User: The target is an EthD domain-containing protein.

Target sequence: MPYITMVAYPDTPTATFDEEYYVHKHLPMVFQQWEMYGLLDWKVIKFDKNPGDSRPYIAASYMTWNSAESFKTATATDSMVLMIEDLKNFSNIEPVFLNGSIIGSR

Starting minibinder: NEVSPENVEELLEIEKRRAKKIDSDNSLEVGFFLNSVKKKAGGNAPVVLLRLLEFFKEQGEIVAALVAVRFLKIVYKDDPDVVAKAEKVEKELQ

Computed backbone of the complex, before any changes:
């Protein structure tokens, strides 16, 4: 059963987010480390602003795993620490985590 | 400014409350939480993080405790005392 993990970065007045680094350095490193554990692909969403020039999040990663167990296995490895320590290279934001199974698609 | 023993206890109480609000079964979320604590604690980070490891163990949060062990052993790999303390707790988790 495919499993989705999302890491979303809130938009606040002091928030900084280096999308170039995230897309071209951070996520490729994540994929290189976790493909062997069943990470199938990743996407980065850059959110549009809502009416009134606001948005809850600047950006998010959207990752597809072949199973929830694959995600659990990958994040139980030492490479999880590498990814956490890389945060300082692209953002000052503490992210929000949204994970779940796909319950519908076409 | 240097963090005193009293500042360690104050920070620890704040971070214990935050720890109860995260998904302690999500290893990635726990890892980001620990990293934020490390940043806040400065030079006292090993002490505060070892105390949080004990806290997770005491609460029965095995996933979070193992994340904390891994975080300490990797981040402080050059500090044998920190690594040894983390390994002692790891054995107690088994």
């Amino acid at each position: 059963m495919p499993y989705i993990t999302m890491v979303a970065y809130p938009d606040t007045p002091t928030a900084t987010f280096d999308e170039e680094y995230y897309v071209h350095k951070h996520l490729p490193m994540v994929f290189q480390q976790w493909e062997m554990y069943g990470l199938l692909d990743w996407k980065v969403i850059k959110f549009d602003k809502n009416p009134g020039d606001s948005r809850p999040y600047i950006a998010a990663s959207y990752m597809t795993w072949n199973s929830a167990e694959s995600f659990k296995t990958a994040t139980a490895t030492d490479s999880m620490v590498l990814m956490i320590e890389d945060l300082k290279n692209f953002s000052n934001i503490e992210p929000v985590f949204l994970n779940g199974s796909i319950i519908g698609s076409r | 400014n240097e963090v005193s023993p009293e500042n360690v206890e104050e920070l620890l109480e704040i971070e214990k409350r935050r720890a109860k609000k995260i998904d302690s079964d999500n290893s990635l979320e726990v890892g980001f939480f620990l990293n934020s604590v490390k940043k806040k604690a400065g030079g006292n980070a090993p002490v505060v993080l070892l105390r949080l490891l004990e806290f997770f163990k005491e609460q029965g949060e095995i996933v979070a405790a193992l994340v904390a062990v891994r975080f300490l052993k990797i981040v402080y790999k050059d500090d044998p005392d920190v690594v040894a303390k983390a390994e002692k707790v790891e054995k107690e988790l088994q």

All structures and binding effects here are predictions, so experiments might show something different. What happens with the binder mutations Leu28 to Met and Phe71 to Tyr?

Model: They are predicted to improve binding greatly, making this design the current lead. On binder helix 2, Leu28 rests only against target Phe97, while the longer, flexible Met also reaches target Trp34, Phe71, Thr75, Met80 and Ile84, a largely hydrophobic pocket. On helix 4, the binder's new Tyr71 hydroxyl hydrogen-bonds to target Glu85. Both mutations could contribute.

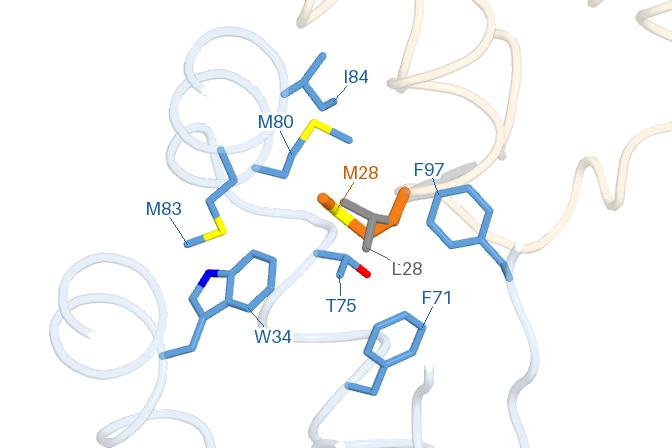
Leu28 to Met, with the old side chain gray, the new one orange, and target residues including Trp34, Met80 and Phe97 blue. Throughout, dashed lines are the polar contacts of just the one model drawn; a bond that most other predictions lack is treated as absent in the text.

User: What about Met28 to Leu, Ser36 to Pro and Val75 to Ala?

Model: This design is predicted to impair binding severely. Leu28 withdraws from the pocket, keeping only target Phe97. Pro36 loses serine's hydrogen bond to target Glu94 and may distort helix 2, while the small Ala75 on helix 4 hardly reaches target Glu85, which Val lies against.

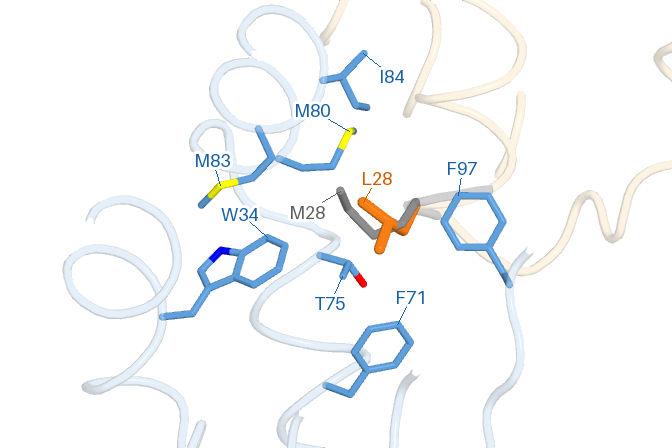
Met28 to Leu among target Trp34, Phe71, Met80 and Phe97.

User: And Ser27 to Met, Lys38 to His and Lys40 to Asn?

Model: These helix 2 mutations are predicted to impair binding. Position 27 shifts from target Thr75 to Ala76. The lysines only graze target Glu85 and Glu94, but replacing them removes positive charge near those acids, which may matter. Binder Tyr71 also loses its hydrogen bond to target Glu85.

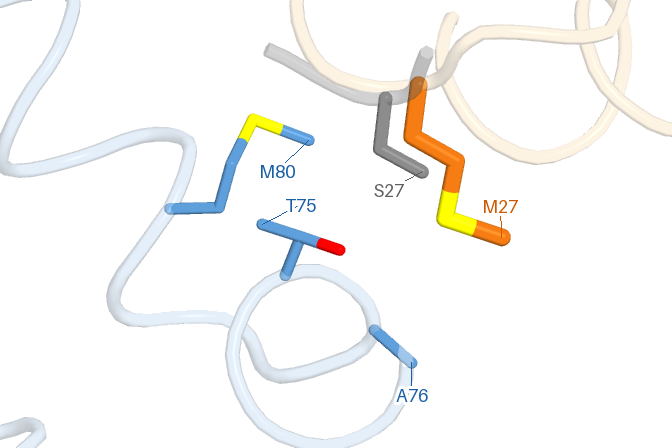
Ser27 to Met beside target Thr75, Ala76 and Met80.

User: How do Ser27 to Gly, Met28 to Leu and Asn35 to Leu fare?

Model: Binding is predicted to be greatly impaired. Leu35 keeps target Ile84 and adds Leu87, but binder Leu28 again gives up most of the pocket. Gly27 retains little contact with target Thr75, and its flexibility may loosen the helix.

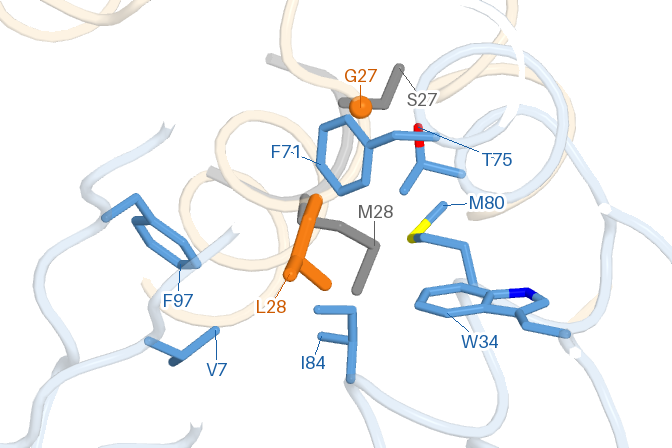
Met28 to Leu and Ser27 to Gly near target Trp34, Thr75 and Phe97.

User: What do Arg18 to Lys, Glu29 to Val, Asn35 to Asp and Ile74 to Val do?

Model: Together they are predicted to impair binding sharply. On helix 1, the shorter Lys18 loses arginine's salt bridge to target Glu94. Asp35 gains one to target Lys88 but sits near target Glu85, where repulsion may offset it. Val29 keeps the contact with target Phe97, and Val74, on helix 4, those with target Asp78 and Val81.

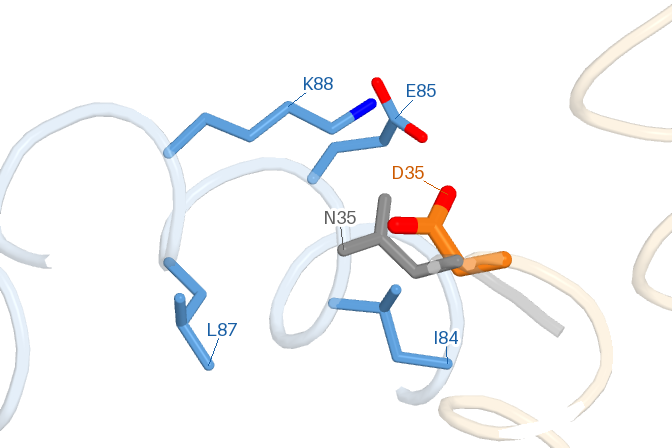
Asn35 to Asp with target Ile84, Glu85, Leu87 and Lys88.

User: What about Ser27 to Asn, Asn35 to Tyr and Glu58 to Asp?

Model: This design is predicted to improve binding and becomes the current lead, with all three carried forward. Where Ser27 simply touches target Thr75, the Asn amide hydrogen-bonds to that side chain and to the target backbone at Lys72 and Thr75. Tyr35 spreads its larger surface from target Ile84 onto Glu85 and Leu87, and hydrogen-bonds to the backbone of target Lys88. Position 58, on helix 3, makes no lasting contact either way, so the other two probably explain the gain.

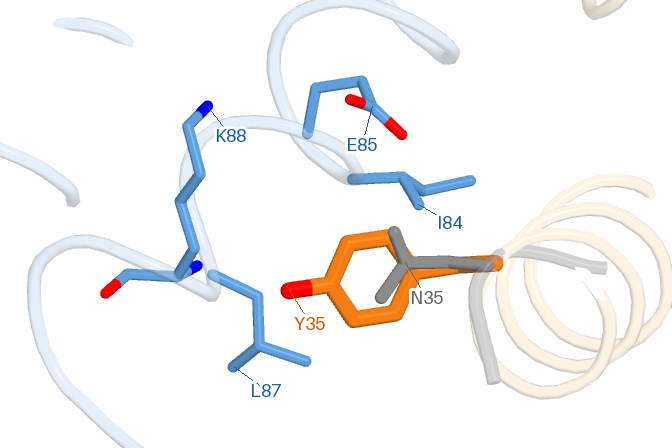
Asn35 to Tyr with target Ile84, Glu85, Leu87 and Lys88.

User: How about Met28 to Leu, Phe32 to Val, Val67 to Ile and Ile74 to Val?

Model: Predicted binding is essentially unchanged, so the current lead stays. Leu28 loses part of the pocket, though here it holds target Phe71 and Thr75 as well as Phe97. Val32, on helix 2, trades target Leu87 for Glu94. On helix 4, Ile67 still meets target Met80, and Val74 adds target Leu82. The contacts do not fully explain why Leu28 is tolerated here.

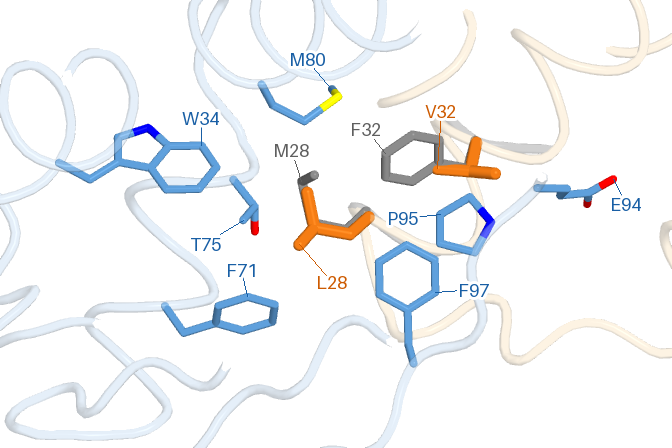
Met28 to Leu and Phe32 to Val near target Phe71, Pro95 and Phe97.

User: And Tyr71 to Met with Val75 to Glu?

Model: The pair is predicted to impair binding. Met71 gives up tyrosine's packing and hydrogen bond with target Glu85 and only brushes target Val81. Glu75 gains contact with that valine but places a negative charge beside target Glu85, so this acid probably loses a partner and meets repulsion at once.

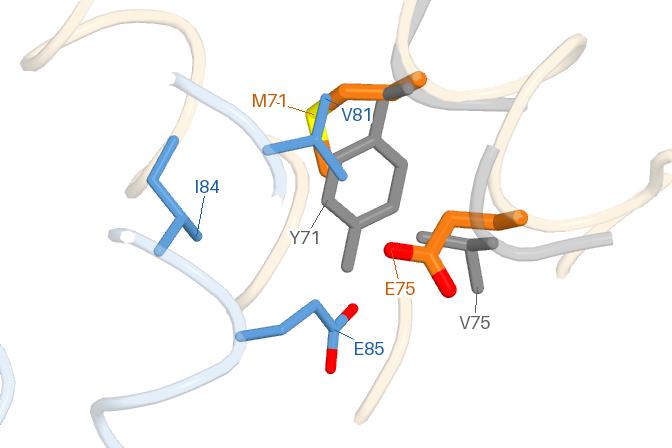
Tyr71 to Met and Val75 to Glu beside target Val81, Ile84 and Glu85.

User: What follows from Phe32 to Tyr and Leu53 to Ala?

Model: No real change in binding is predicted, and neither is kept. Tyr32 lies against target Ile84, Pro95 and Phe97 as Phe does, though it loses target Leu87, suggesting that either ring fits. Position 53, on helix 3, stays off the interface.

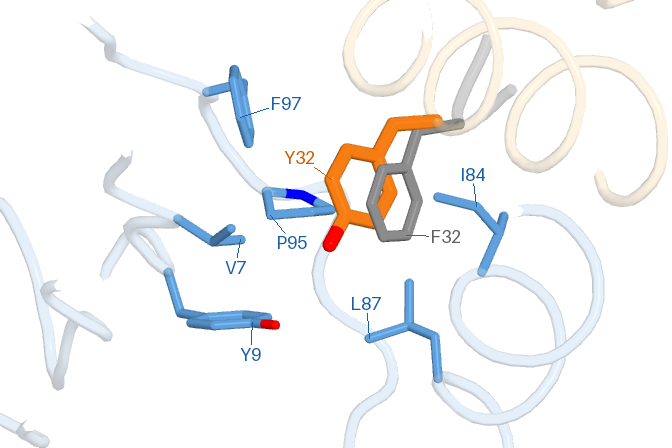
Phe32 to Tyr among target Ile84, Leu87, Pro95 and Phe97.

User: What about Val67 to Ile, Arg70 to Gln, Tyr71 to Arg and Val75 to Ile?

Model: These helix 4 mutations are predicted to impair binding greatly. Neutral Gln70 replaces arginine's salt bridge to target Asp78 with a hydrogen bond and loses target Thr77, while Ile67 leaves target Met80. Arg71 swaps tyrosine's packing and hydrogen bond at target Glu85 for a salt bridge, and Ile75 adds target Val81, but apparently neither compensates.

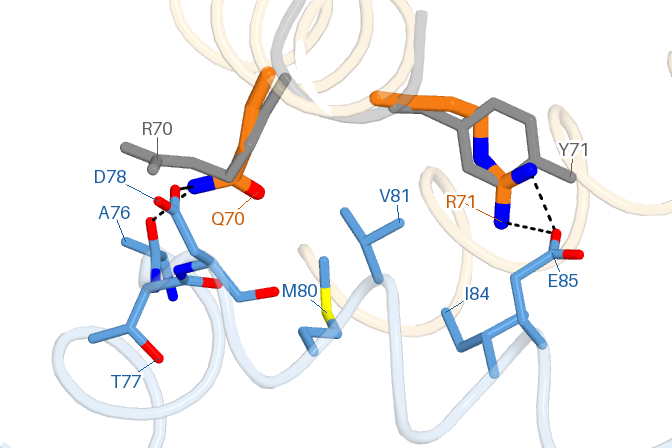
Arg70 to Gln and Tyr71 to Arg near target Asp78, Val81 and Glu85.

User: How do Lys38 to Ile and Ile74 to Leu compare with the current lead?

Model: They are predicted to leave binding about the same and are not retained. Leu74 covers target Asp78 and Val81 just as Ile does. Ile38 drops the salt bridge that Lys makes to target Glu85 in the current lead. That bridge may be dispensable, or offset by a new hydrogen bond from binder Lys39 to the backbone of target Asn92.

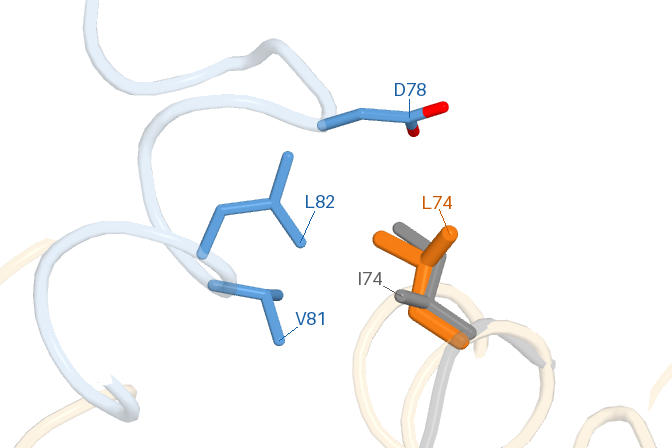
Ile74 to Leu beside target Asp78, Val81 and Leu82.

User: And Glu29 to Met with Val75 to Lys?

Model: Binding is predicted to hold roughly steady, so the current lead stands. Met29 sits more fully against target Phe97 than Glu does, and Lys75 adds a salt bridge to target Glu85. However, binder Met28 loses target Trp34 and binder Phe32 loses target Leu87, which may cancel those gains.

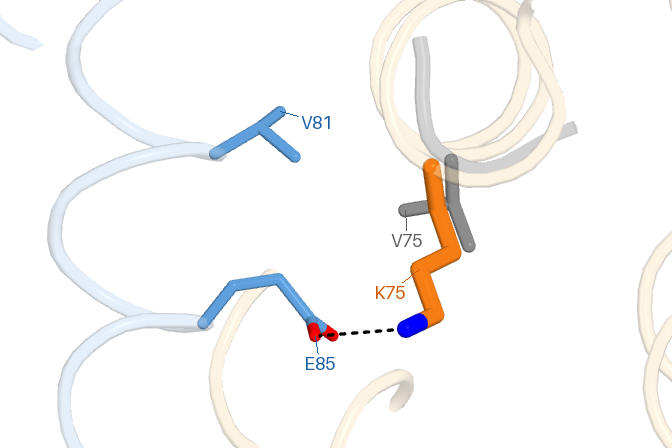
Val75 to Lys with target Val81 and Glu85.

User: What do Asn27 to Glu, Glu29 to Leu and Lys38 to Leu do?

Model: This combination is predicted to impair binding. Glu27 forms a salt bridge with target Lys72 but loses asparagine's hydrogen bonds, plausibly because a carboxylate cannot donate them. Leu38 also gives up the bridge to target Glu85, and Leu29's closer contact with target Phe97 seems insufficient in return.

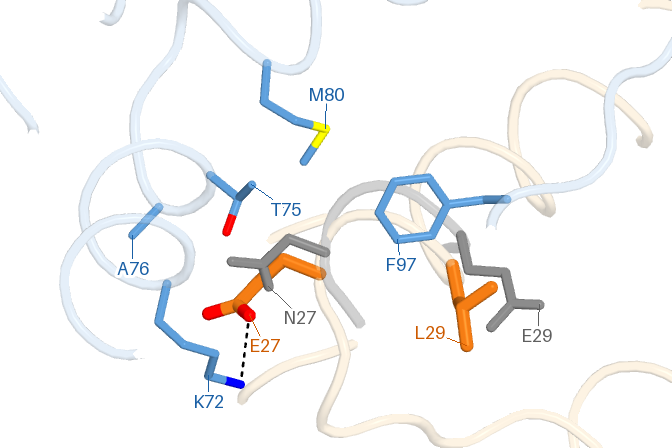
Asn27 to Glu and Glu29 to Leu near target Lys72, Thr75 and Phe97.

User: How about Tyr35 to Ser, Arg70 to Asn and Val75 to Lys?

Model: The prediction is that they impair binding severely. Ser35 hydrogen-bonds to target Glu85 but loses the ring's broad packing and the bond to target Lys88. The short Asn70 scarcely reaches target Ala76 and Asp78, forfeiting arginine's hydrogen bond and salt bridge. Those losses probably outweigh the bridge from Lys75 to target Glu85.

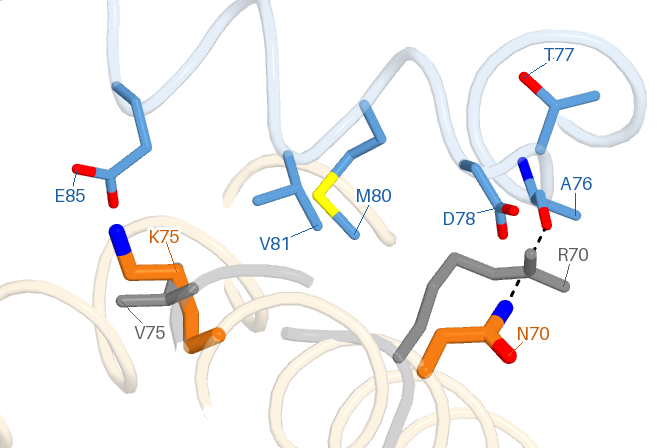
Arg70 to Asn and Val75 to Lys with target Ala76, Asp78 and Glu85.

User: What about Tyr35 to Glu, Arg70 to Glu and Ile74 to Thr?

Model: They are predicted to impair binding. Of tyrosine's partners, Glu35 keeps only target Ile84. Glu70 hydrogen-bonds to the backbone of target Asp78, but its charge now matches that acid's, likely turning attraction into repulsion. Thr74 preserves the contacts with target Asp78 and Val81.

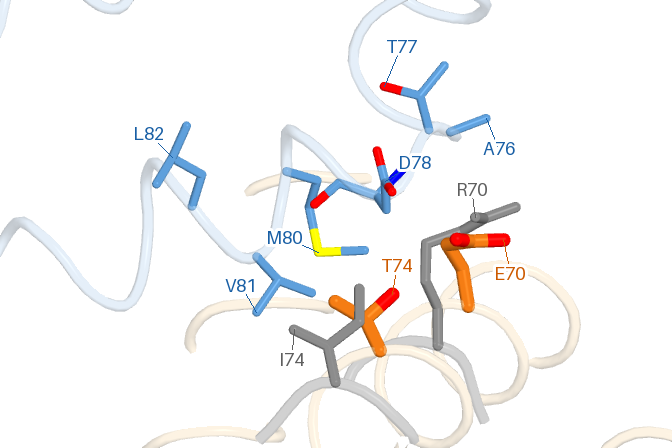
Arg70 to Glu and Ile74 to Thr beside target Thr77, Asp78 and Val81.

User: And Gly31 to Thr, Phe32 to Tyr, Phe33 to Leu and Ile74 to Val?

Model: This design is predicted to improve binding and takes over as the current lead. On helix 2, Gly31 only skims the target, whereas Thr supplies a side chain that nestles against target Met80, Val81 and Ile84. Tyr32 adds target Glu94, position 33 remains off the interface, and Val74 keeps the same partners. Binder Met28 meanwhile loses target Thr75 and Ile84. Since Tyr32 and Val74 each appear in earlier neutral designs, filling the gap at 31 is the likeliest explanation, though no design isolates it.

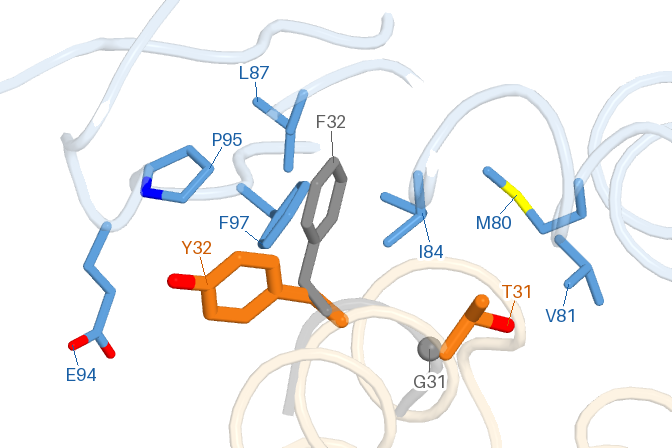
Phe32 to Tyr and Gly31 to Thr among target Met80, Ile84, Glu94 and Phe97.

User: Which design is best overall, and what does this target want from a binder?

Model: The current lead is best, and is predicted to improve binding greatly over the start. It carries Asn27, Met28, Thr31, Tyr32, Leu33, Tyr35, Asp58, Tyr71 and Val74.

Final sequence: NEVSPENVEELLEIEKRRAKKIDSDNNMEVTYLLYSVKKKAGGNAPVVLLRLLEFFKDQGEIVAALVAVRYLKVVYKDDPDVVAKAEKVEKELQ

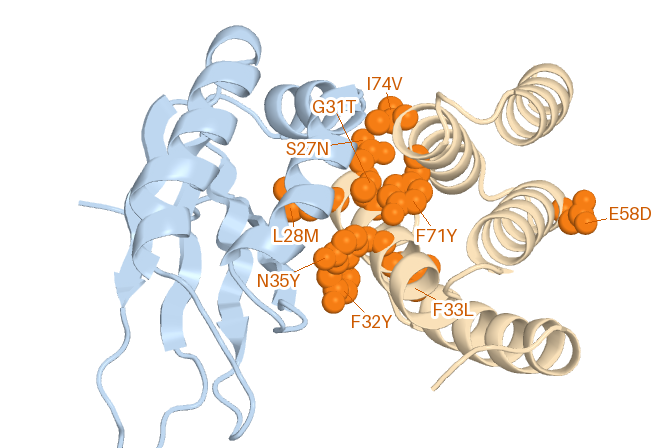
The final complex, with the target pale blue, the binder pale orange, and side chains that differ from the start as orange spheres.

The predictions favor an interface carried by binder helices 2 and 4. Helix 2 covers the target's hydrophobic surface, with a long, flexible Met at 28 for the pocket, a compact Thr at 31, and an aromatic Tyr at 35 across target Ile84 and Leu87. Position 32 accepts Phe or Tyr, while 27 suits an amide that can hydrogen-bond to the target backbone.

Around this patch, the predictions favor positive charges or hydrogen-bond donors facing the target's acids: binder Arg70 for Asp78, binder Tyr71 for Glu85 and, from helix 1, binder Arg18 for Glu94. Binder position 74 tolerates Ile, Leu or Val, and extra positive charge at 75 brings no evident gain.

They disfavor acidic residues at binder positions 27, 35, 70 and 75, shorter replacements for Arg70, Gly27 or Pro36 in helix 2, and usually Leu at 28. Because every design combines mutations, each of these preferences remains an inference.